The target was an acylphosphatase with the sequence: MNTYKLIVTGRVQKVGYRRFVIEMAETLGYRGYVKNTTDGNVEVVINASYEEDLEFFISKLYDGSMFSHVEDVTCQKIDSCIFRSFEKRS

The starting binder was a 120-residue nanobody (VHH) with the sequence: QVQLVESGGGMVQPGGSLRLSCAASGFSGSDSFMSWVRRAPGKGPEWVSDIGSSGKPLYYADSVKGRFTISRDNAKNTLYLQMNSLKPEDTALYYCVKLQRFDGVFRRSWGQGTQVTVSS

Predicted complex (target, then binder):
């Protein structure tokens, strides 16, 4: 089980994007968290065992909320931290 | 920059079959996640199917399960959608979508679409 830190850039704050991410992650069974960053981005951390599960999640991050627009998603593998749920952090 | 060109659309009667292709060109280091998305007249986008970089199908919409098969040929940089038992509600513009990965940055690119029309 790996832990990945994703940074979502674009018009992603104040547009319902974190709620979209929470609902999508819960529906698809991903664990981790989402939070706004101070520089105007969104941080998403998830657990995934396989690269295709990570890629699937990243593709769904682009779907977004009604008024959001995702430009890029950066991805970094970080030290393992196993989550039991998907939560909002601020 | 990756470019995506769909082909294989056309007019077909209900119950017929079509095979869509999407040729990808431009930089392509390792292959990445790809999708078929359709947009019916007056409707928003519907995600039809997803396939992983390994060629493993990952998702089918309930409306197409058992009738559509996604596949890819990584040597040719080509994505396919085999569509069988077509119904009028499958009428839509079908788009190829690719998740590009370069140095840990992911971006999603869309093709121009190919029209599928199912009508008697």
């Amino acid at each position: 089980m790996n832990t990945y830190k994703l940074i979502v850039t674009g018009r992603v704050q104040k547009v319902g994007y974190r709620r979209f991410v929470i609902e999508m992650a819960e529906t698809l069974g991903y664990r981790g968290y989402v939070k706004n960053t101070t520089d105007g981005n969104v941080e998403v951390v998830i657990n995934a065992s396989y690269e295709e599960d990570l890629e699937f999640f990243i593709s769904k991050l682009y779907d977004g909320s009604m008024f959001s627009h995702v430009e890029d998603v950066t991805c970094q593998k970080i030290d393992s931290c196993i989550f039991r749920s998907f939560e909002k952090r601020s | 920059q990756v470019q995506l060109v769909e082909s294989g659309g056309g007019m077909v009667q209900p119950g017929g079959s079509l095979r869509l292709s999407c040729a990808a060109s431009g930089f392509s280091g390792s292959d990445s996640f790809m999708s078929w998305v359709r947009r019916a007249p007056g409707k928003g986008p519907e995600w039809v199917s997803d396939i992983g970089s390994s060629g493993k199908p990952l998702y089918y919409a309930d409306s197409v399960k058992g009738r559509f098969t996604i596949s890819r040929d990584n040597a040719k940089n080509t994505l396919y959608l085999q569509m069988n038992s077509l119904k009028p509600e499958d009428t839509a513009l079908y788009y190829c979508v690719k998740l590009q990965r370069f140095d840990g940055v992911f971006r999603r690119s869309w093709g121009q679409g190919t029209q599928v029309t199912v009508s008697s």

The site comprised a largely acidic helical stretch of the target, from E51 to D63, and a neighbouring strand, from D72 to C75. Binder F33 in CDR1 and L99 in CDR3 rested against the helix, while binder D50, R101 and R108 formed salt bridges along it. CDR3 also paired with the target strand through the backbones of G104 and F106.

Residues are numbered sequentially along each chain, not by an antibody scheme. All structures and binding outcomes here came from computation, not from experiment. Each step mutated the template, meaning the best binder up to that point.

The first step combined F33L in CDR1 with D103G in CDR3, and predicted affinity rose. The phenylalanine had lain against target E55, F56 and S59. The smaller leucine gave up S59, kept the others and added a backbone hydrogen bond to E55, while binder Y59 came to rest on target F56. Position 103 had no persistent target contact before or after. Neither mutation could be credited alone, and both entered the template.

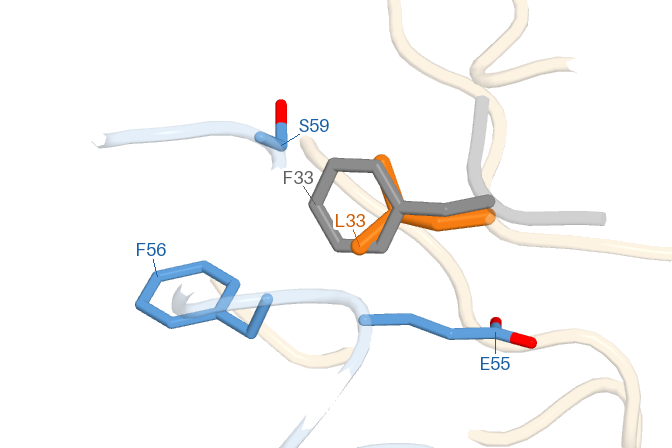
F33L is shown with target E55, F56 and S59, with the old side chain in gray, the new one in orange and the target residues in blue. In every panel, a dashed line is a polar contact in that particular model; the description keeps to bonds found in a majority of the models.

G29V in CDR1 and G52L in CDR2 together were predicted to strengthen binding. Glycine 52 had only grazed target E52, whereas leucine packed against both E52 and F56. Binder S53 gained a hydrogen bond to target E52, and binder L33 and L99 reached target S59 and Y62, respectively, although binder D50 left target F56. Since position 29 made no steady contact, added nonpolar packing at 52 was the likelier cause. Both mutations were carried forward.

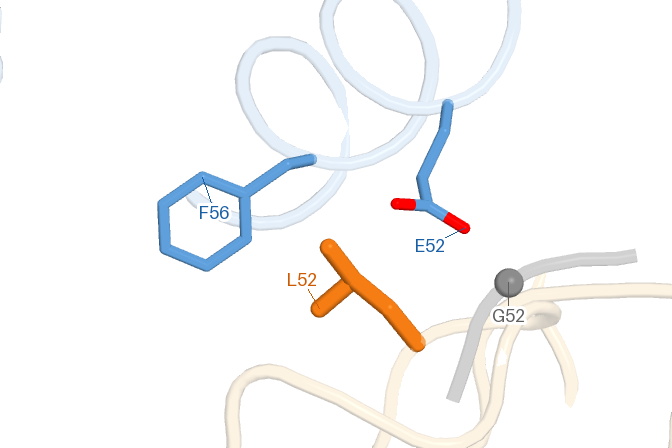
G52L is shown beside target E52 and F56.

With L99Y and G104W, both in CDR3, predicted affinity fell sharply. In the template, L99 sat against target E55, I58 and Y62, and G104 made a backbone hydrogen bond with target C75. The variant could not be placed reliably on the target. Large aromatic rings may have overcrowded either position, but there were no new contacts to confirm this, and the template was kept.

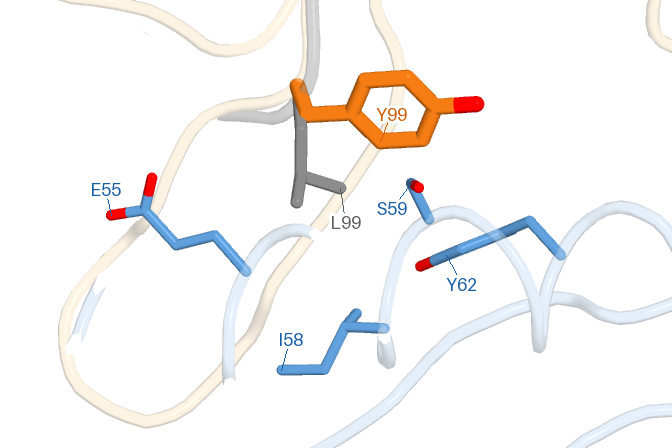
L99Y is shown with target E55, I58, S59 and Y62.

The next variant, L52Y with G104H, came out far behind in the prediction. Tyrosine 52 stayed on target E52 but lost the leucine's contact with F56. Histidine 104 preserved the backbone bond to target C75 and added packing on T74. Binder L33 and L99 also lost their contacts with target S59 and Y62. Poorer packing along the helix was a plausible cause, and neither mutation was retained.

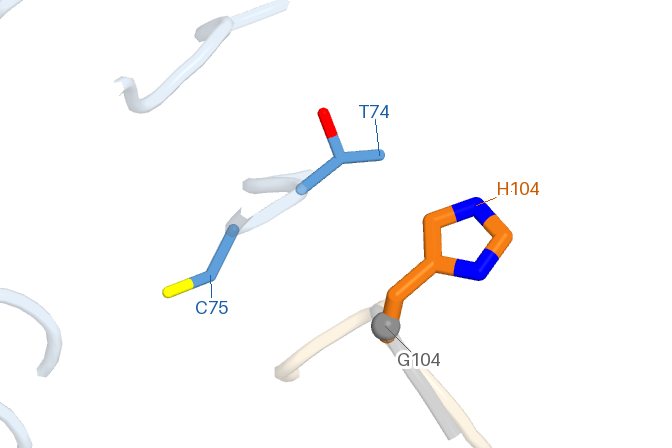
G104H is shown next to target T74 and C75.

Y59I in CDR2 and R107H in CDR3 were jointly predicted to weaken binding greatly. Isoleucine touched target F56, as the tyrosine had. At binder position 107, the salt bridge with target D72 became a hydrogen bond. Histidine is shorter than arginine and mostly uncharged, so it was probably a poorer partner for the aspartate, although Y59I may have shared the cost. The template did not change.

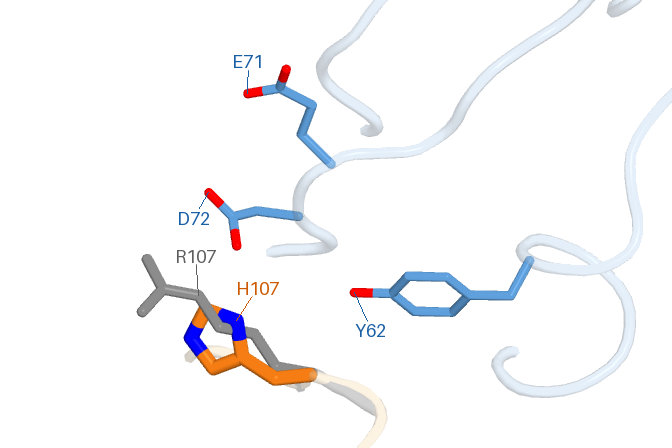
R107H is shown with target Y62, E71 and D72.

A variant carrying D50F in CDR2 and R107K was predicted to bind much more weakly. Lysine 107 maintained the salt bridge with target D72. Phenylalanine 50 replaced the salt bridge to target K60 with packing on F56, S59 and K60. Nearby contacts shifted too: binder W47 and L58 gained packing on the helix, while binder L52 lost target F56. The new packing apparently did not make up for the lost charge pair, though the lysine's effect was not isolated. Both mutations were dropped.

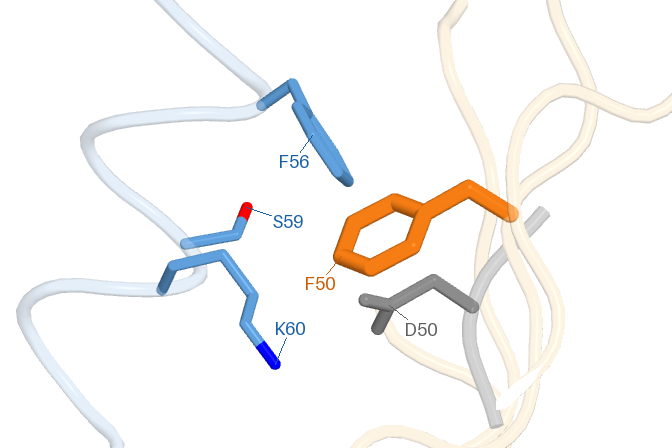
D50F is shown with target F56, S59 and K60.

When S35D in CDR1 was combined with Y59R, predicted affinity fell steeply. Aspartate 35 formed a hydrogen bond with target S59, which the serine had scarcely reached, and arginine 59 still lay on target F56. Framework residue W47 lost its contact with target D63. These modest changes did not explain so large a drop, though partly burying new charges may have been costly. The pair was set aside.

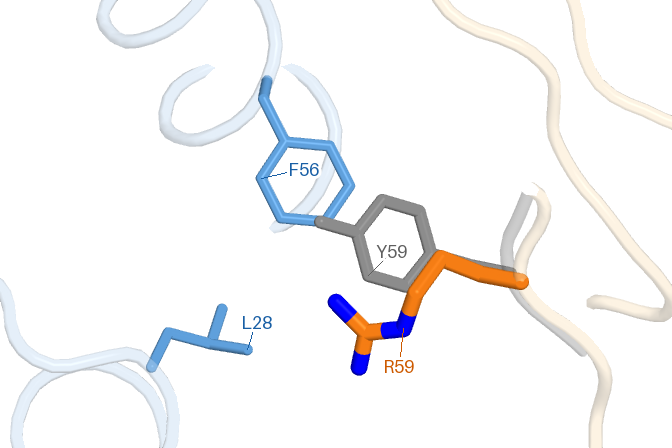
Y59R is shown beside target L28 and F56.

The adjacent CDR2 mutations L52F and S53K came out well behind the template in the prediction. Phenylalanine 52 retained packing on target E52 and F56, and lysine 53 exchanged the serine's hydrogen bond to target E52 for salt bridges with E51 and E55. Binder S54, however, lost its hydrogen bonding to target E52. The larger side chains may have disturbed the loop by more than the new charge pairs could offset, and they were not adopted.

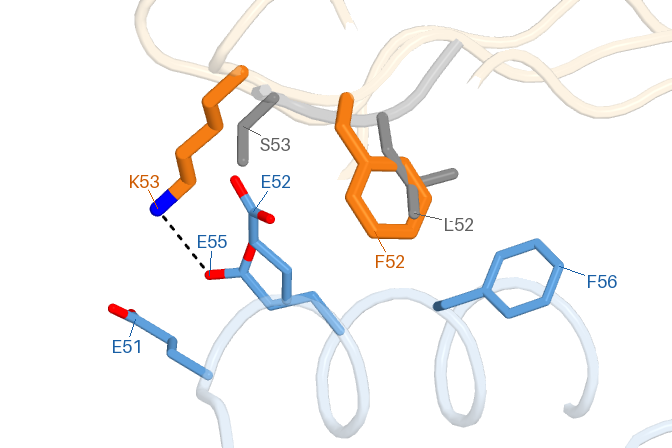
S53K and L52F are shown with target E51, E52, E55 and F56.

G55N, made alone in CDR2, gave a design predicted to bind more tightly. Neither glycine nor asparagine had a lasting contact with the target, so the effect was presumably indirect, perhaps through the shape of the loop. Binder D50 regained target F56, binder S53 added a backbone hydrogen bond to target E52, and binder Y59 reached target L28. In exchange, binder S54 no longer bonded to target E52, and binder L33 left target S59. N55 became part of the template.

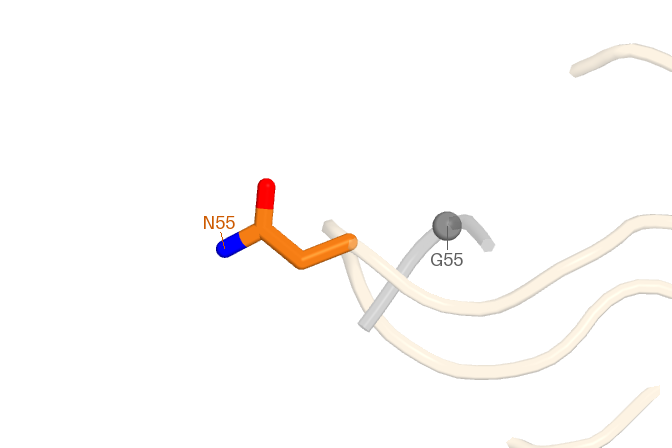
G55N is shown with the old binder superimposed on the new pose, with no target residue near enough to be drawn.

The single CDR3 mutation L99K was predicted to weaken binding severely. Leucine had packed against target E55, I58 and Y62, and no dependable bound arrangement emerged for lysine. Although the helix is acidic overall, I58 and Y62 offer a largely nonpolar surface that probably suited a charged side chain poorly. Taken with the earlier L99Y variant, this suggested a preference for a medium-sized aliphatic residue. L99 was kept.

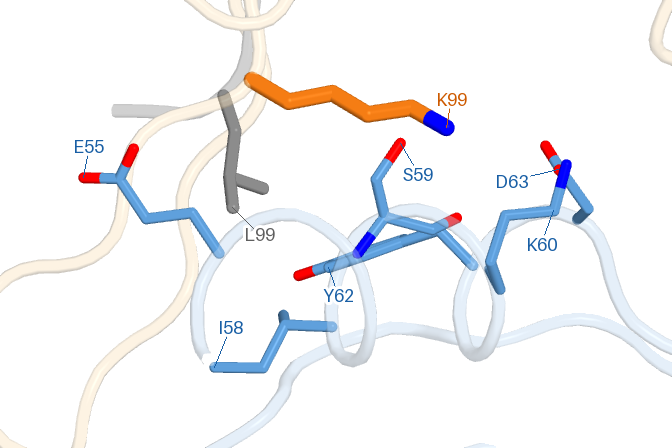
L99K is shown overlaid on the template's pose, with target E55, I58, S59, K60, Y62 and D63.

With K56G in CDR2 and F102S in CDR3, the binder was predicted to bind worse. Lysine 56 had only brushed target E52 and D53, and glycine made no steady contact, nor did either residue at 102. Binder Y59 lost target L28, while binder L33 and S54 recovered contacts with target S59 and E52. This partly reversed the rearrangement seen with G55N. Removing a positive charge near acidic residues may also have mattered. The template stood.

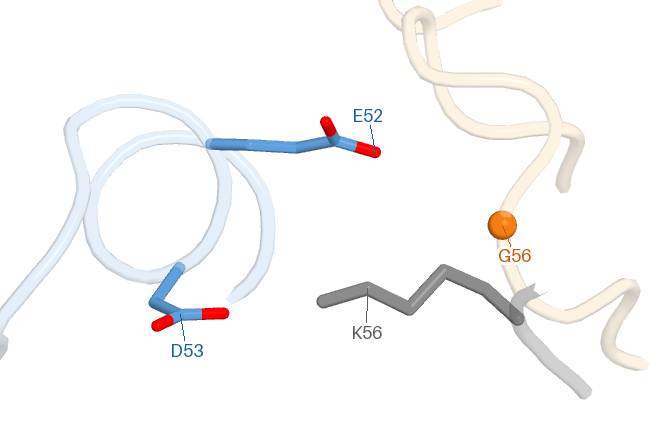
K56G is shown near target E52 and D53.

Pairing L52R with R108H in CDR3 caused a large fall in predicted affinity. Arginine 52 hardly met target E52 and no longer covered F56. Histidine 108 stayed in contact with target S59 and Y62 but lost the salt bridge to D63 and the hydrogen bond to the S59 backbone. The salt bridge from binder R101 to target E51 also disappeared. Either mutation could have accounted for the result, and both were discarded.

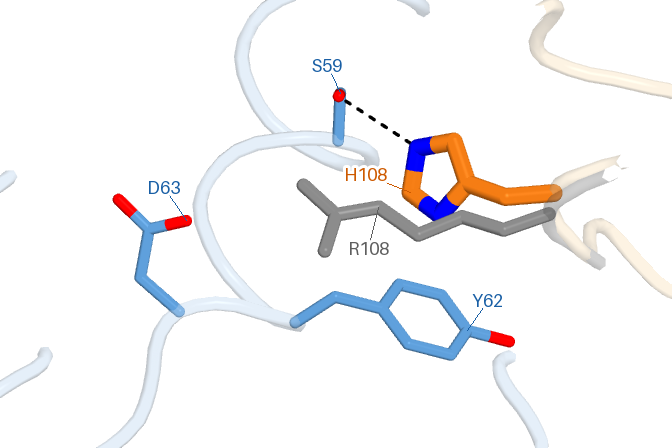
R108H is shown with target S59, Y62 and D63.

Y59E on its own came out far behind in the prediction. Glutamate still touched target F56 but not L28, and binder L33 and L52 lost their packing on target E55 and E52, respectively. A negative charge probably fitted poorly on this nonpolar patch of an acidic site. Because the isoleucine and arginine variants had also fallen behind, albeit with partner mutations, loss of the aromatic ring was a possible common factor. The tyrosine remained.

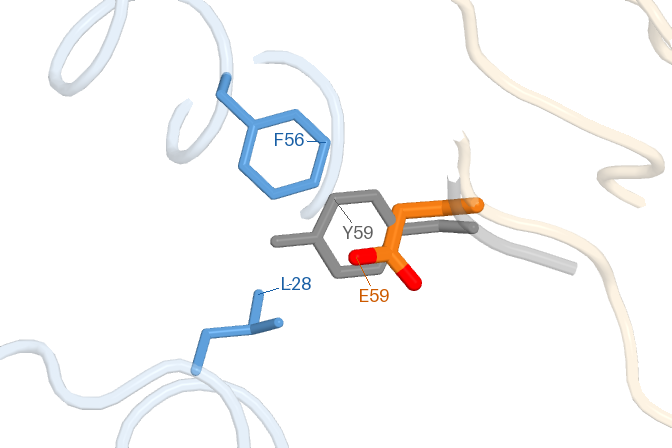
Y59E is shown with target L28 and F56.

The step combining L33D with F106S gave a variant predicted to bind far worse. Leucine 33 had packed on target E55 and F56. Phenylalanine 106 had bridged the target's helix and strand, lying on I58 and C75 with backbone hydrogen bonds to Y62 and V73. With small polar residues at both positions, the prediction found no convincing complex, plausibly because hydrophobic anchoring was lost in both loops. The template was retained.

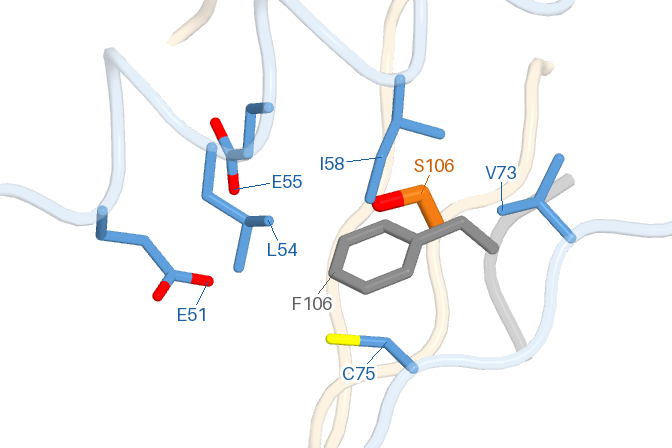
F106S is shown superimposed on the template's pose, with target E51, L54, E55, I58, V73 and C75.

S32Y in CDR1 together with S53P was predicted to weaken binding markedly. Serine 32 had no regular target contact, whereas serine 53 made both side-chain and backbone hydrogen bonds to target E52. Proline lacks a hydroxyl and a backbone NH, and it restricts loop geometry. That made it the likelier cause, but the variant's position on the target was uncertain and the tyrosine could not be ruled out. Neither mutation was kept.

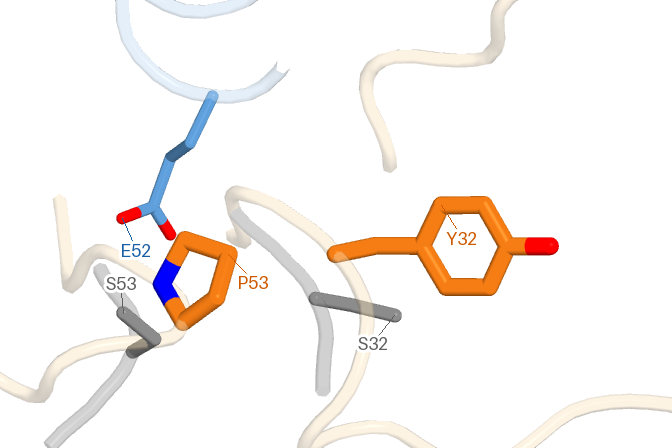
S53P and S32Y are shown laid over the template's pose, with target E52.

V105T in CDR3 left predicted affinity essentially unchanged. Threonine has nearly the same branched shape as valine, and both packed against target D72. The added hydroxyl made no new hydrogen bond, which suggested that the position tolerated some polarity without profiting from it. The template kept V105.

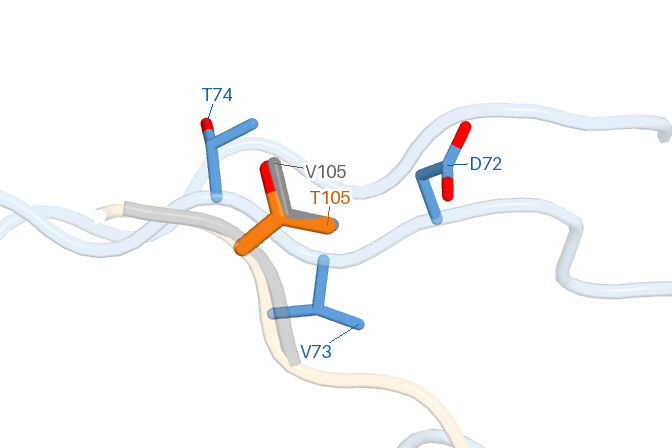
V105T is shown alongside target D72, V73 and T74.

L33V in CDR1 came out about level with the template in the prediction. The shorter valine held on to target F56 and traded the contact with E55 for one with E52. Either aliphatic side chain thus appeared adequate against the target's aromatic ring, and L33 stayed.

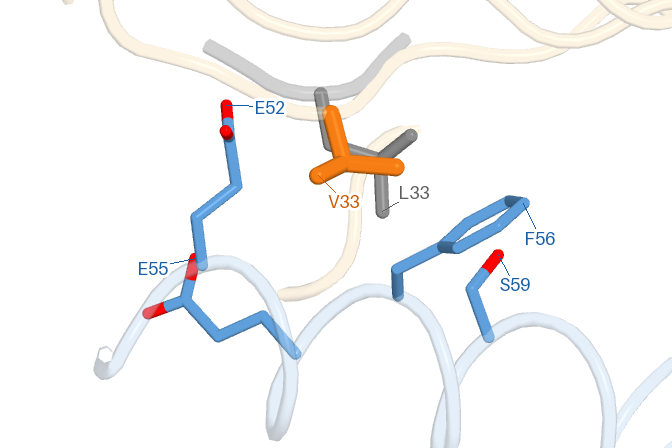
L33V is shown with target E52, E55, F56 and S59.

The best design overall carried G29V, F33L, G52L, G55N and D103G. It had a confidently modelled interface and was predicted to bind far more tightly than the starting nanobody.

Its sequence was: QVQLVESGGGMVQPGGSLRLSCAASGFSVSDSLMSWVRRAPGKGPEWVSDILSSNKPLYYADSVKGRFTISRDNAKNTLYLQMNSLKPEDTALYYCVKLQRFGGVFRRSWGQGTQVTVSS

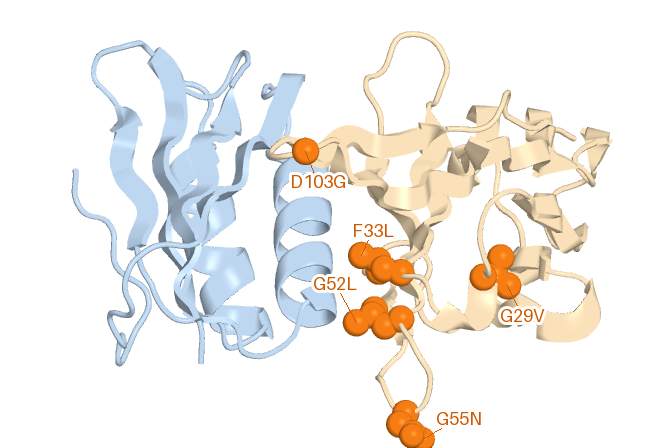
The whole final complex is shown with the target in pale blue, the binder in pale orange and the side chains that differ from the start as orange spheres.

Overall, the predictions favored a binder that covered the nonpolar parts of the target helix and met the surrounding charges with opposite ones. Around target F56, this meant leucine or valine at binder position 33, leucine at 52 and tyrosine at 59. Around target I58 and Y62, it meant the hydrophobic binder residues L99 and F106, with the backbones of G104 and F106 paired to the target strand. The favored salt bridges joined binder D50, R101, R107 and R108 to target K60, E51, D72 and D63, respectively. In CDR2, the best design used a small hydrogen-bonding serine at 53 to engage target E52, and asparagine at 55 was preferred to glycine despite making no steady contact.

The clearest changes to avoid were charged replacements of packing residues, as L99K and Y59E each showed alone. Paired mutations argued less directly against aromatic or charged residues at binder position 52, lysine or proline at 53, bulky rings at 104, small polar residues at 33 and 106, and giving up the salt bridges at 50, 107 or 108. Several variants gained contacts and still fell far behind, so the predictions favored additions that left the central packing and the established charge pairs in place.